# Reshaping a minibinder against an AsnC-family regulator

The starting design is a 90-residue minibinder that lays its strands against a helix and neighbouring strands of its target, an AsnC-family transcriptional regulator from Pseudomonadota.

Target sequence: MRIELDRTDLRILRELQRDGRLPIVELAERVALSATACQRRVKKLEEAGVIAGYAAVLDARALGREVEAFVRVAIERQSRDVTLAFENAIRARSEVRACYVMTGDLDFLLHVQVADLKAFAEFSMNVLIGLPGVKDVRSSLVLEAIKRDEGLPLPD

Starting binder: MAEFLFGLAKVENADLEKFEELIESLEPDSKKRKKMEHSLVVVAKLDGEEVVFALDNEGNLYVLGHPSEKVKRRVKRILERVLGVKLEDN

Modelled complex:
Amino acid sequence: MRIELDRTDLRILRELQRDGRLPIVELAERVALSATACQRRVKKLEEAGVIAGYAAVLDARALGREVEAFVRVAIERQSRDVTLAFENAIRARSEVRACYVMTGDLDFLLHVQVADLKAFAEFSMNVLIGLPGVKDVRSSLVLEAIKRDEGLPLPD
Amino acid sequence: MAEFLFGLAKVENADLEKFEELIESLEPDSKKRKKMEHSLVVVAKLDGEEVVFALDNEGNLYVLGHPSEKVKRRVKRILERVLGVKLEDN
Repeated sequence: MRIELDRTDLRILRELQRDGRLPIVELAERVALSATACQRRVKKLEEAGVIAGYAAVLDARALGREVEAFVRVAIERQSRDVTLAFENAIRARSEVRACYVMTGDLDFLLHVQVADLKAFAEFSMNVLIGLPGVKDVRSSLVLEAIKRDEGLPLPD
Repeated sequence: MAEFLFGLAKVENADLEKFEELIESLEPDSKKRKKMEHSLVVVAKLDGEEVVFALDNEGNLYVLGHPSEKVKRRVKRILERVLGVKLEDN
């Protein structure tokens, strides 16, 4: 069930999206609420699912995941069973951070993160090309990240 | 079925000198270089088409791209000459 969000709710969301570990007392000061009122609003947002969760943001380079790529995949659709088999195989691969069904010339866009070019080559040649229905695989390496995902834009 | 050379190709026993010779011999219209922690990547434009070359610290050379048959043959010929290898055709 979707709840109504007021201006204070949006301010809370904006602060928490910047720093999810912000202590409740500091958050309350920033949004001009008592600590008790602020905590109540945060709980409301969590229970309603507006705040979907909290997670640490990890640095891929620090964890030895040097190679990032976007991979476009076309499948030769013989049936819905083939398409579903491909999708399920992708869901099982930890190398794939995200996979989207796309409009345009190719069917899927994969966001792949692996340790190095050797791992990427092995994934592409030994896994992707062998998946059900795969007709074409076109890889683009990320050379530089100019802007990373900074969360959802929120109205003032 | 993707061809080995232009879906993704790996050629062992390369080094920086041979990598640079390969890029120079291709005479690209333009190129961009990016040093990564464990590899060097060159994005080359060959007759207006993009082909990506990468060399890792272990002497493996990787070729990525989906160029026309004309550009693919040009890359294959020069790569075989510079690296002293024979690549499979499909």

The structures, and every effect on binding, are computed predictions rather than measurements.

On the target's helix, binder L8 rests against A121 and M125, and binder Y62 against L117, K118 and A121. Binder L64 and V41 cover target L141 and L143, respectively. From the binder's loops, H38 hydrogen-bonds to target E66, while H66 lies against target R138 and bonds to the backbone of V137.

## Round 1: H38D and V41Q

These replacements remove the histidine bonded to target E66 and the valine on target L143. The variant looks like a far worse binder than the starting design in the prediction. No reliable pose emerges, but an acid near E66 and an amide against a leucine could both unsettle this lightly held edge.

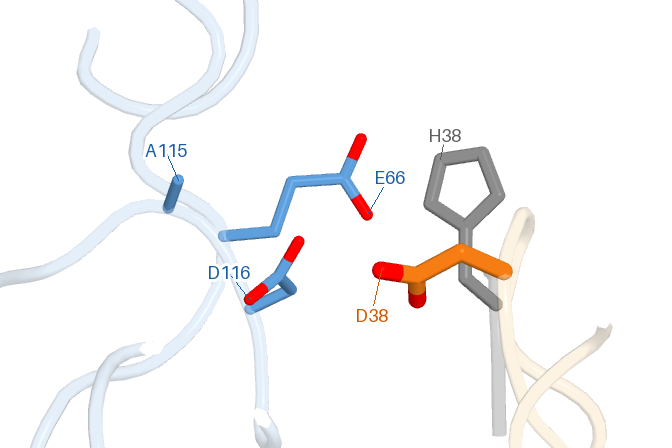
H38D, with the old side chain in gray, the new one in orange, and target E66, A115 and D116 in blue. Only one of the repeated predictions is pictured each time, with dashes for its possible hydrogen bonds; some don't hold up in repeat predictions, and the text doesn't count them.

## Round 2: A2V, L8Y and H38R

Binder A2 has no stable contact, L8 sits on target A121 and M125, and H38 bonds to target E66. With these replacements included, the binder is predicted to underperform the starting design. Its placement is uncertain, so I can only suggest that tyrosine crowds the helix.

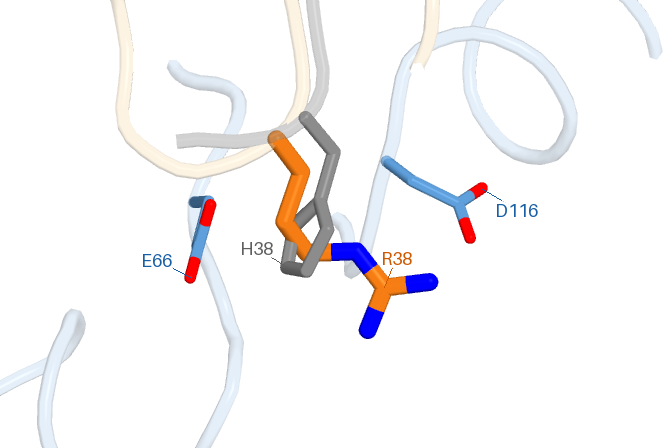
H38R beside target E66 and D116.

## Round 3: K31V, M36W and H38T

Binder K31 has no regular partner, M36 grazes target E66, and H38 bonds to it. With all three replacements, the binder is expected to bind more tightly, and it becomes the current lead.

W36 spreads across target E66, V67, L117 and L143. T38 keeps a hydrogen bond to target E66 and adds a backbone one, while binder V43 settles on target L143. V31 stays uninvolved. The broad indole and better-anchored loop probably help, though I cannot separate their effects.

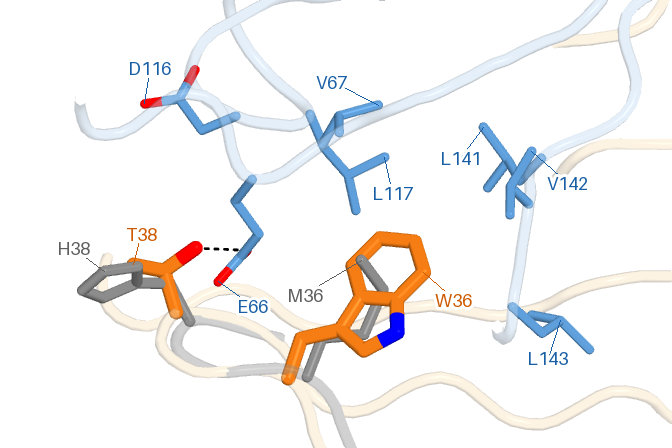
M36W and H38T among target E66, V67, L117 and L143.

## Round 4: T38D and H66Y

Binder T38 grips target E66, and H66 leans on target R138. This variant is predicted to be about as effective a binder as the current lead, which stays. D38 lets go of the target, and binder W36 leaves E66, but Y66 keeps target R138 and bonds to the backbone of S139. Losses and gains may cancel.

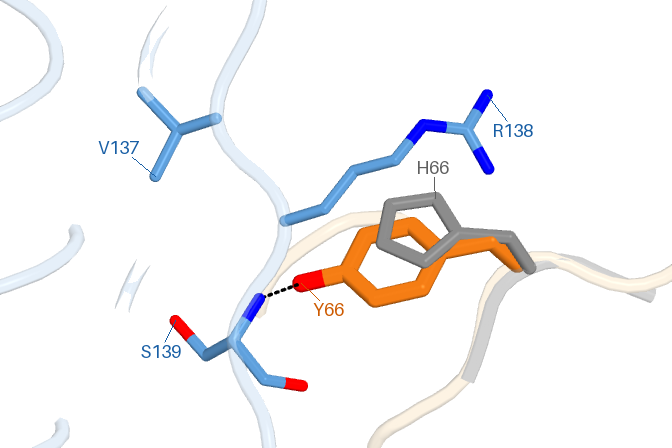
H66Y with target V137, R138 and S139.

## Round 5: L5D and W36Y

Binder L5 touches target M125, and W36 spans target E66, V67, L117 and L143. If I had to sum up the prediction in a word, it'd be neutral, and neither replacement is kept. D5 makes no lasting contact, and Y36 reaches only target E66 and V67. The binder shifts, letting its K34 bond to the backbone of target L143, which perhaps compensates.

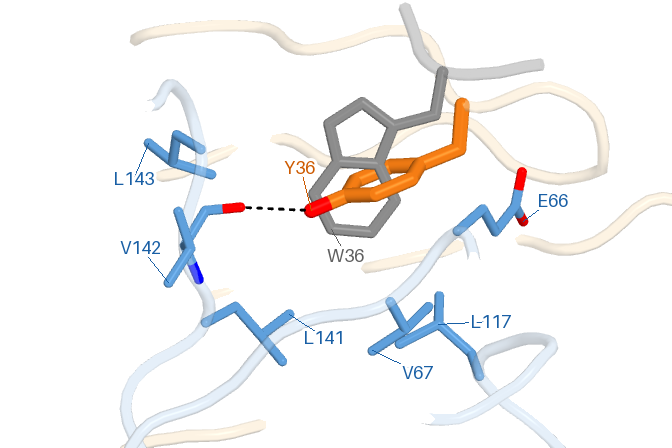
W36Y near target E66, V67, L117 and L143.

## Round 6: K45I and L64I

Both are strand positions: binder K45 has no persistent contact, and L64 covers target L141. In the model, the variant looks like a better binder than the current lead, and it takes over.

I64 still covers target L141, and I45 finds no partner. Elsewhere, binder E58 forms a salt bridge with target K118. Beta-branched isoleucine suits strands, so a steadier sheet is a plausible explanation.

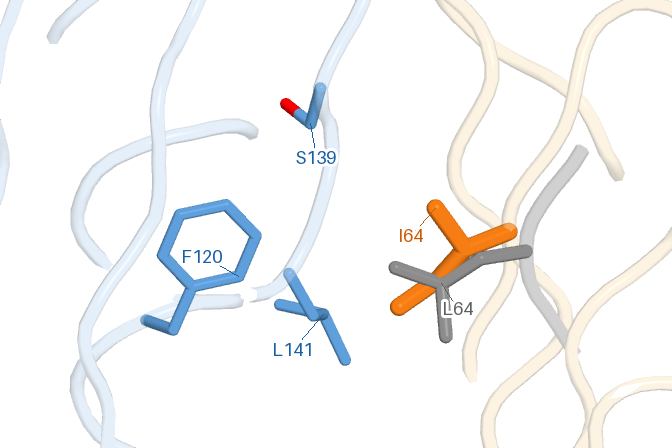
L64I with target F120, S139 and L141.

## Round 7: K10H and H66I

Binder K10 skims target K118, A121 and M125, while H66 meets target R138 and the backbone of V137. As long as it carries this pair, the binder is expected to trail the current lead. H10 only brushes target M125. I66 keeps target R138, but its side chain cannot hydrogen-bond to V137, which may contribute to the loss.

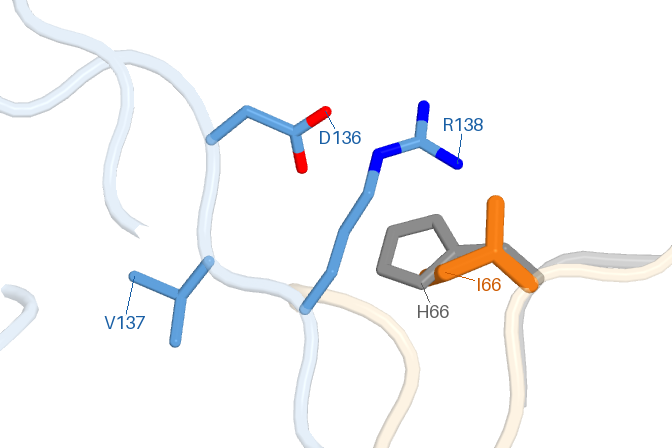
H66I beside target D136, V137 and R138.

## Round 8: K32R and E58K

Binder K32 just reaches target L143, and E58 pairs with target K118. With these replacements, the binder is expected to bind less tightly. R32 lies more fully on target L143, but the salt bridge goes, and binder L5 and F6 lose contacts around target I129, K135 and D136. I suspect the charge reversal near K118.

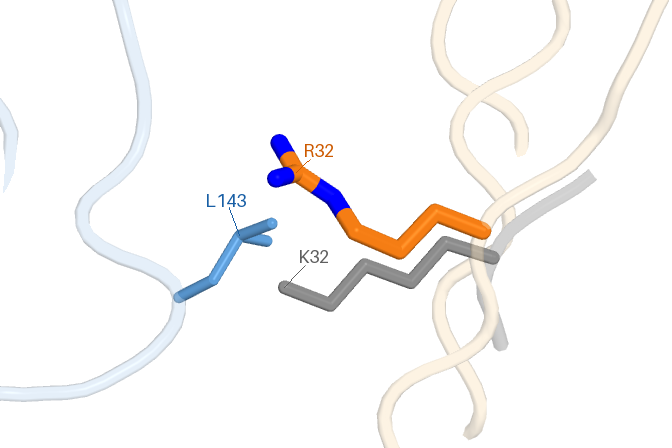
K32R next to target L143.

## Round 9: F4W and S39A

Binder F4 has no settled contact, and S39 lightly touches target E66 and L117. The variant is predicted to be a stronger binder, and both replacements carry forward. W4 and A39 behave much like their predecessors, although binder T38 now meets target D116. The contacts do not really explain the gain.

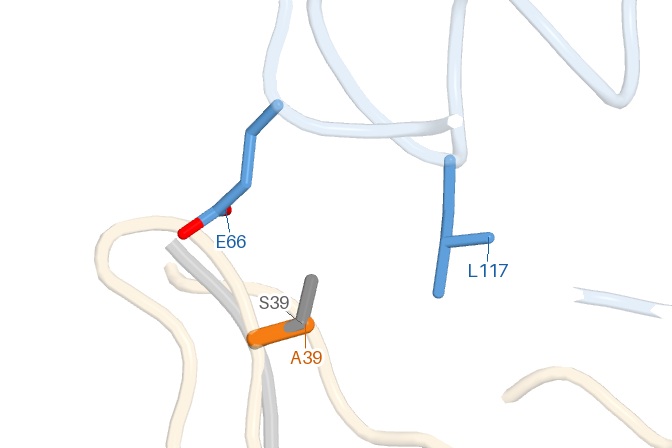
S39A with target E66 and L117.

## Round 10: E58R and H66Y

Binder E58 bridges to target K118, and H66 engages target R138 and the backbone of V137. In a word, the predicted result is worse. R58 finds a salt bridge with target D116 and lies against K118, which binder Y62 no longer covers. Y66 keeps target R138 without the backbone bond. Since H66Y was part of a neutral pair earlier, I lean toward blaming E58R, though neither is tested alone.

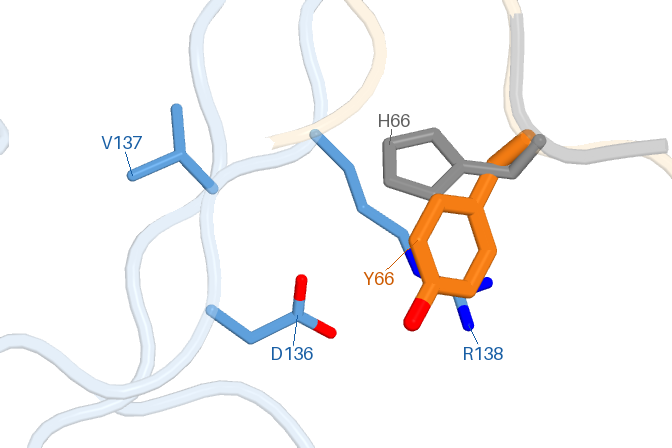
H66Y alongside target D136, V137 and R138.

## Round 11: K10V and D15T

Binder K10 makes only glancing contact with target K118, A121 and M125, and loop residue D15 has no steady partner. The modelled variant looks like a better binder and becomes the current lead. V10 nestles against target M125, while T15 stays unengaged. A compact hydrocarbon probably suits that methionine better than a flexible, charged lysine.

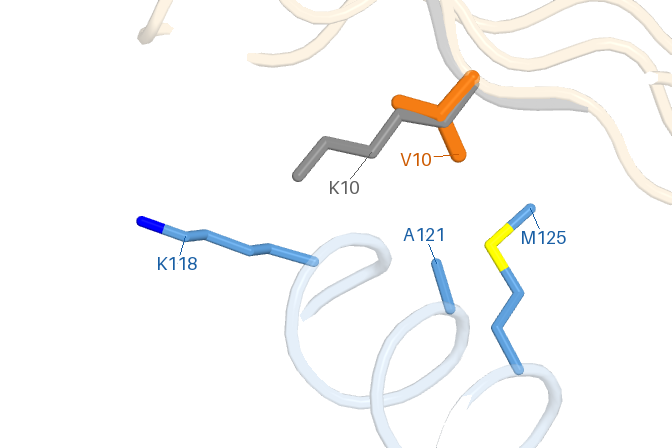
K10V with target K118, A121 and M125.

## Round 12: E37Y and T38W

Binder E37 makes a backbone hydrogen bond to target E66 despite their like charges, and T38 holds target E66 and D116. With this pair included, the binder is predicted to fall far behind the current lead.

Y37 bonds to target R61 and E66, and W38 covers target E66, V67 and L117. However, binder W36 loses target E66, V67 and L141. The new rings seem to compete for a surface that was already well filled.

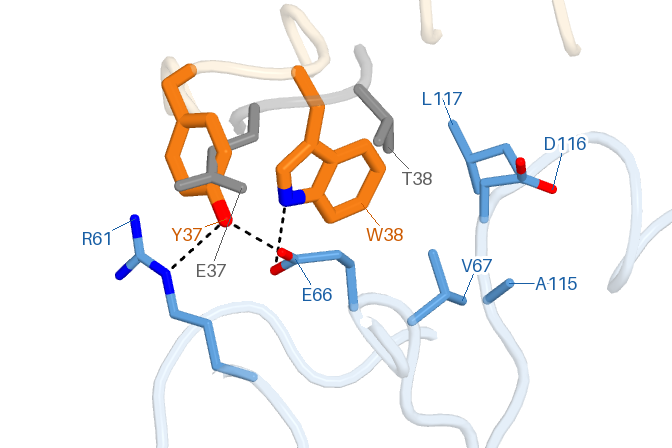
T38W and E37Y among target R61, E66, V67 and L117.

## Round 13: F6S and Y62L

Binder F6 lies across target I129, K135, D136 and V137. Y62 covers target L117, K118 and A121 and bonds to the K118 backbone. With both replaced, the binder is expected to bind far less tightly. S6 retains only target I129, and L62 loses target K118 altogether. The smaller side chains likely leave too much surface uncovered.

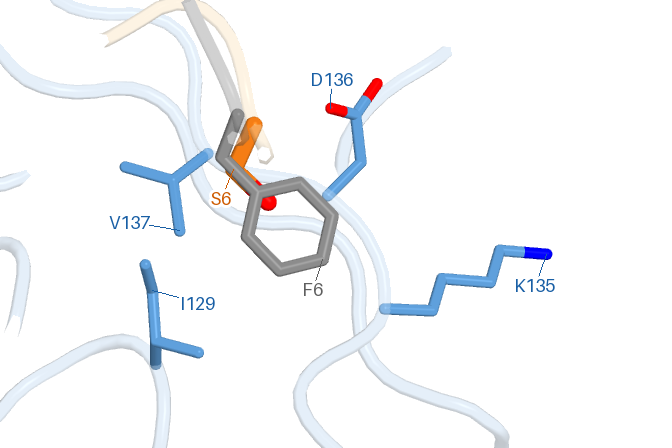
F6S with target I129, K135, D136 and V137.

## Round 14: F6G, L8M and T38I

Binder F6 fills the patch by target I129, L8 rests on the target helix, and T38 bonds to target E66. This variant is computed to be a much weaker binder than the current lead.

G6 hardly reaches the target, although M8 adds target F120. I38 stays against target E66 without hydrogen bonds, and binder W36 and E37 loosen too. Losing the ring, the hydroxyl or both could account for the drop.

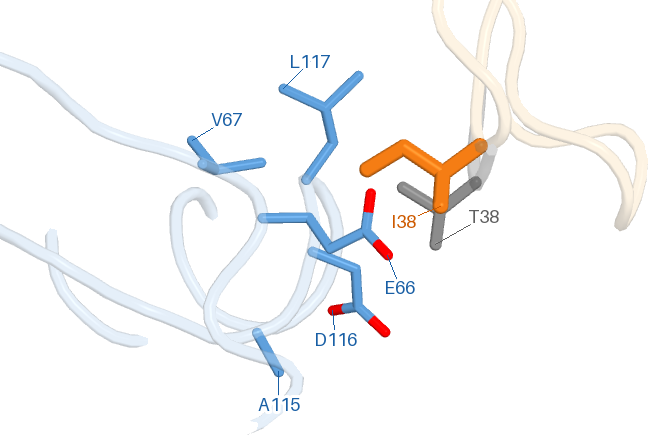
T38I near target E66, V67 and D116.

## Round 15: A9S and Y62Q

Binder A9 has no consistent contact, whereas Y62 sits on target L117, K118 and A121. If I had to sum up this prediction, it'd be far worse. S9 gains nothing, and Q62 retains only target L117, bonding to its backbone. An amide apparently cannot stand in for the ring, though serine may also weaken its own strand.

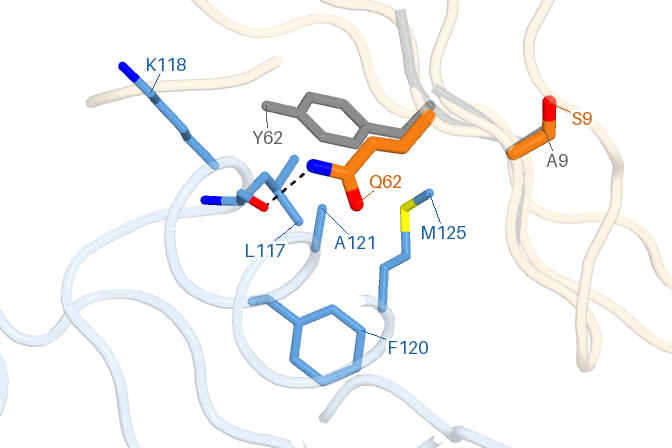
Y62Q and A9S with target L117, K118, F120, A121 and M125.

## Round 16: V10M and I64T

Binder V10 contacts target M125, and I64 contacts target L141. In the prediction, the variant looks like a far worse binder than the current lead. Both new residues merely graze those partners. Methionine may be too long and flexible here, and threonine too small and polar against a leucine.

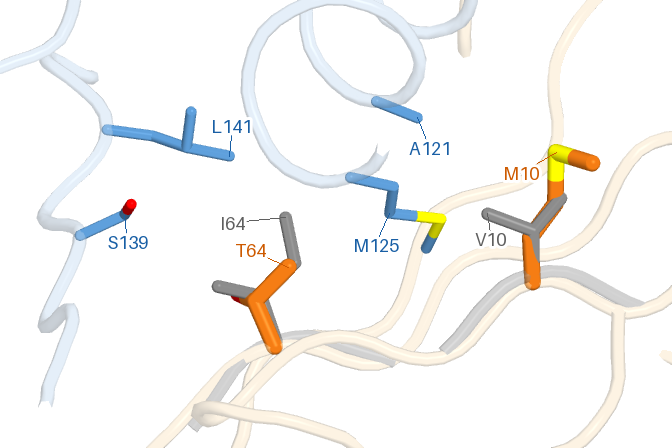
V10M and I64T with target A121, M125, S139 and L141.

## The final design and what the target wants

The best design comes from round 11 and is predicted to bind far better than the start. It carries F4W, K10V, D15T, K31V, M36W, H38T, S39A, K45I and L64I.

Final binder: MAEWLFGLAVVENATLEKFEELIESLEPDSVKRKKWETALVVVAILDGEEVVFALDNEGNLYVIGHPSEKVKRRVKRILERVLGVKLEDN

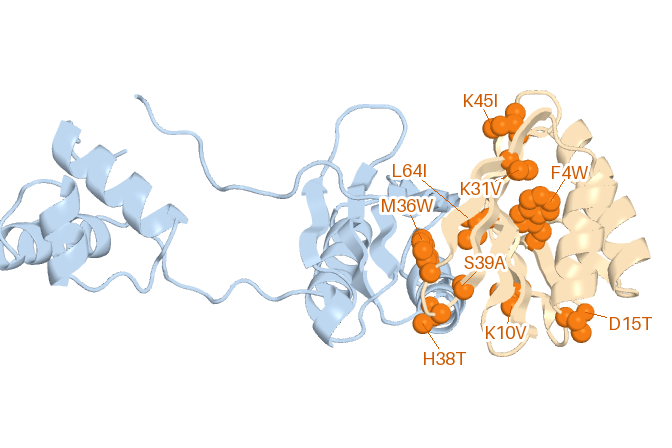
The final complex, with the target pale blue, the binder pale orange, and side chains that differ from the start as orange spheres.

The predictions favor a closely fitted hydrophobic face, although replacements always came in groups, so individual roles are inferred. Aromatic rings suit binder position 6, over target I129 and K135 to V137; position 62, on target L117, K118 and A121; and position 36, beside target V67 and L117. Between them, binder L8, V10 and I64 supply aliphatic contact with target A121, M125 and L141, and binder V43 covers target L143.

Around the rim, the predictions favor polar partners: binder T38 bonding to target E66, binder E58 opposite target K118, and binder H66 by target V137 and R138. They disfavor variants that strip the rings from binder positions 6 or 62, put a positive charge at 58, make 64 polar, or crowd W36 with bulky neighbours.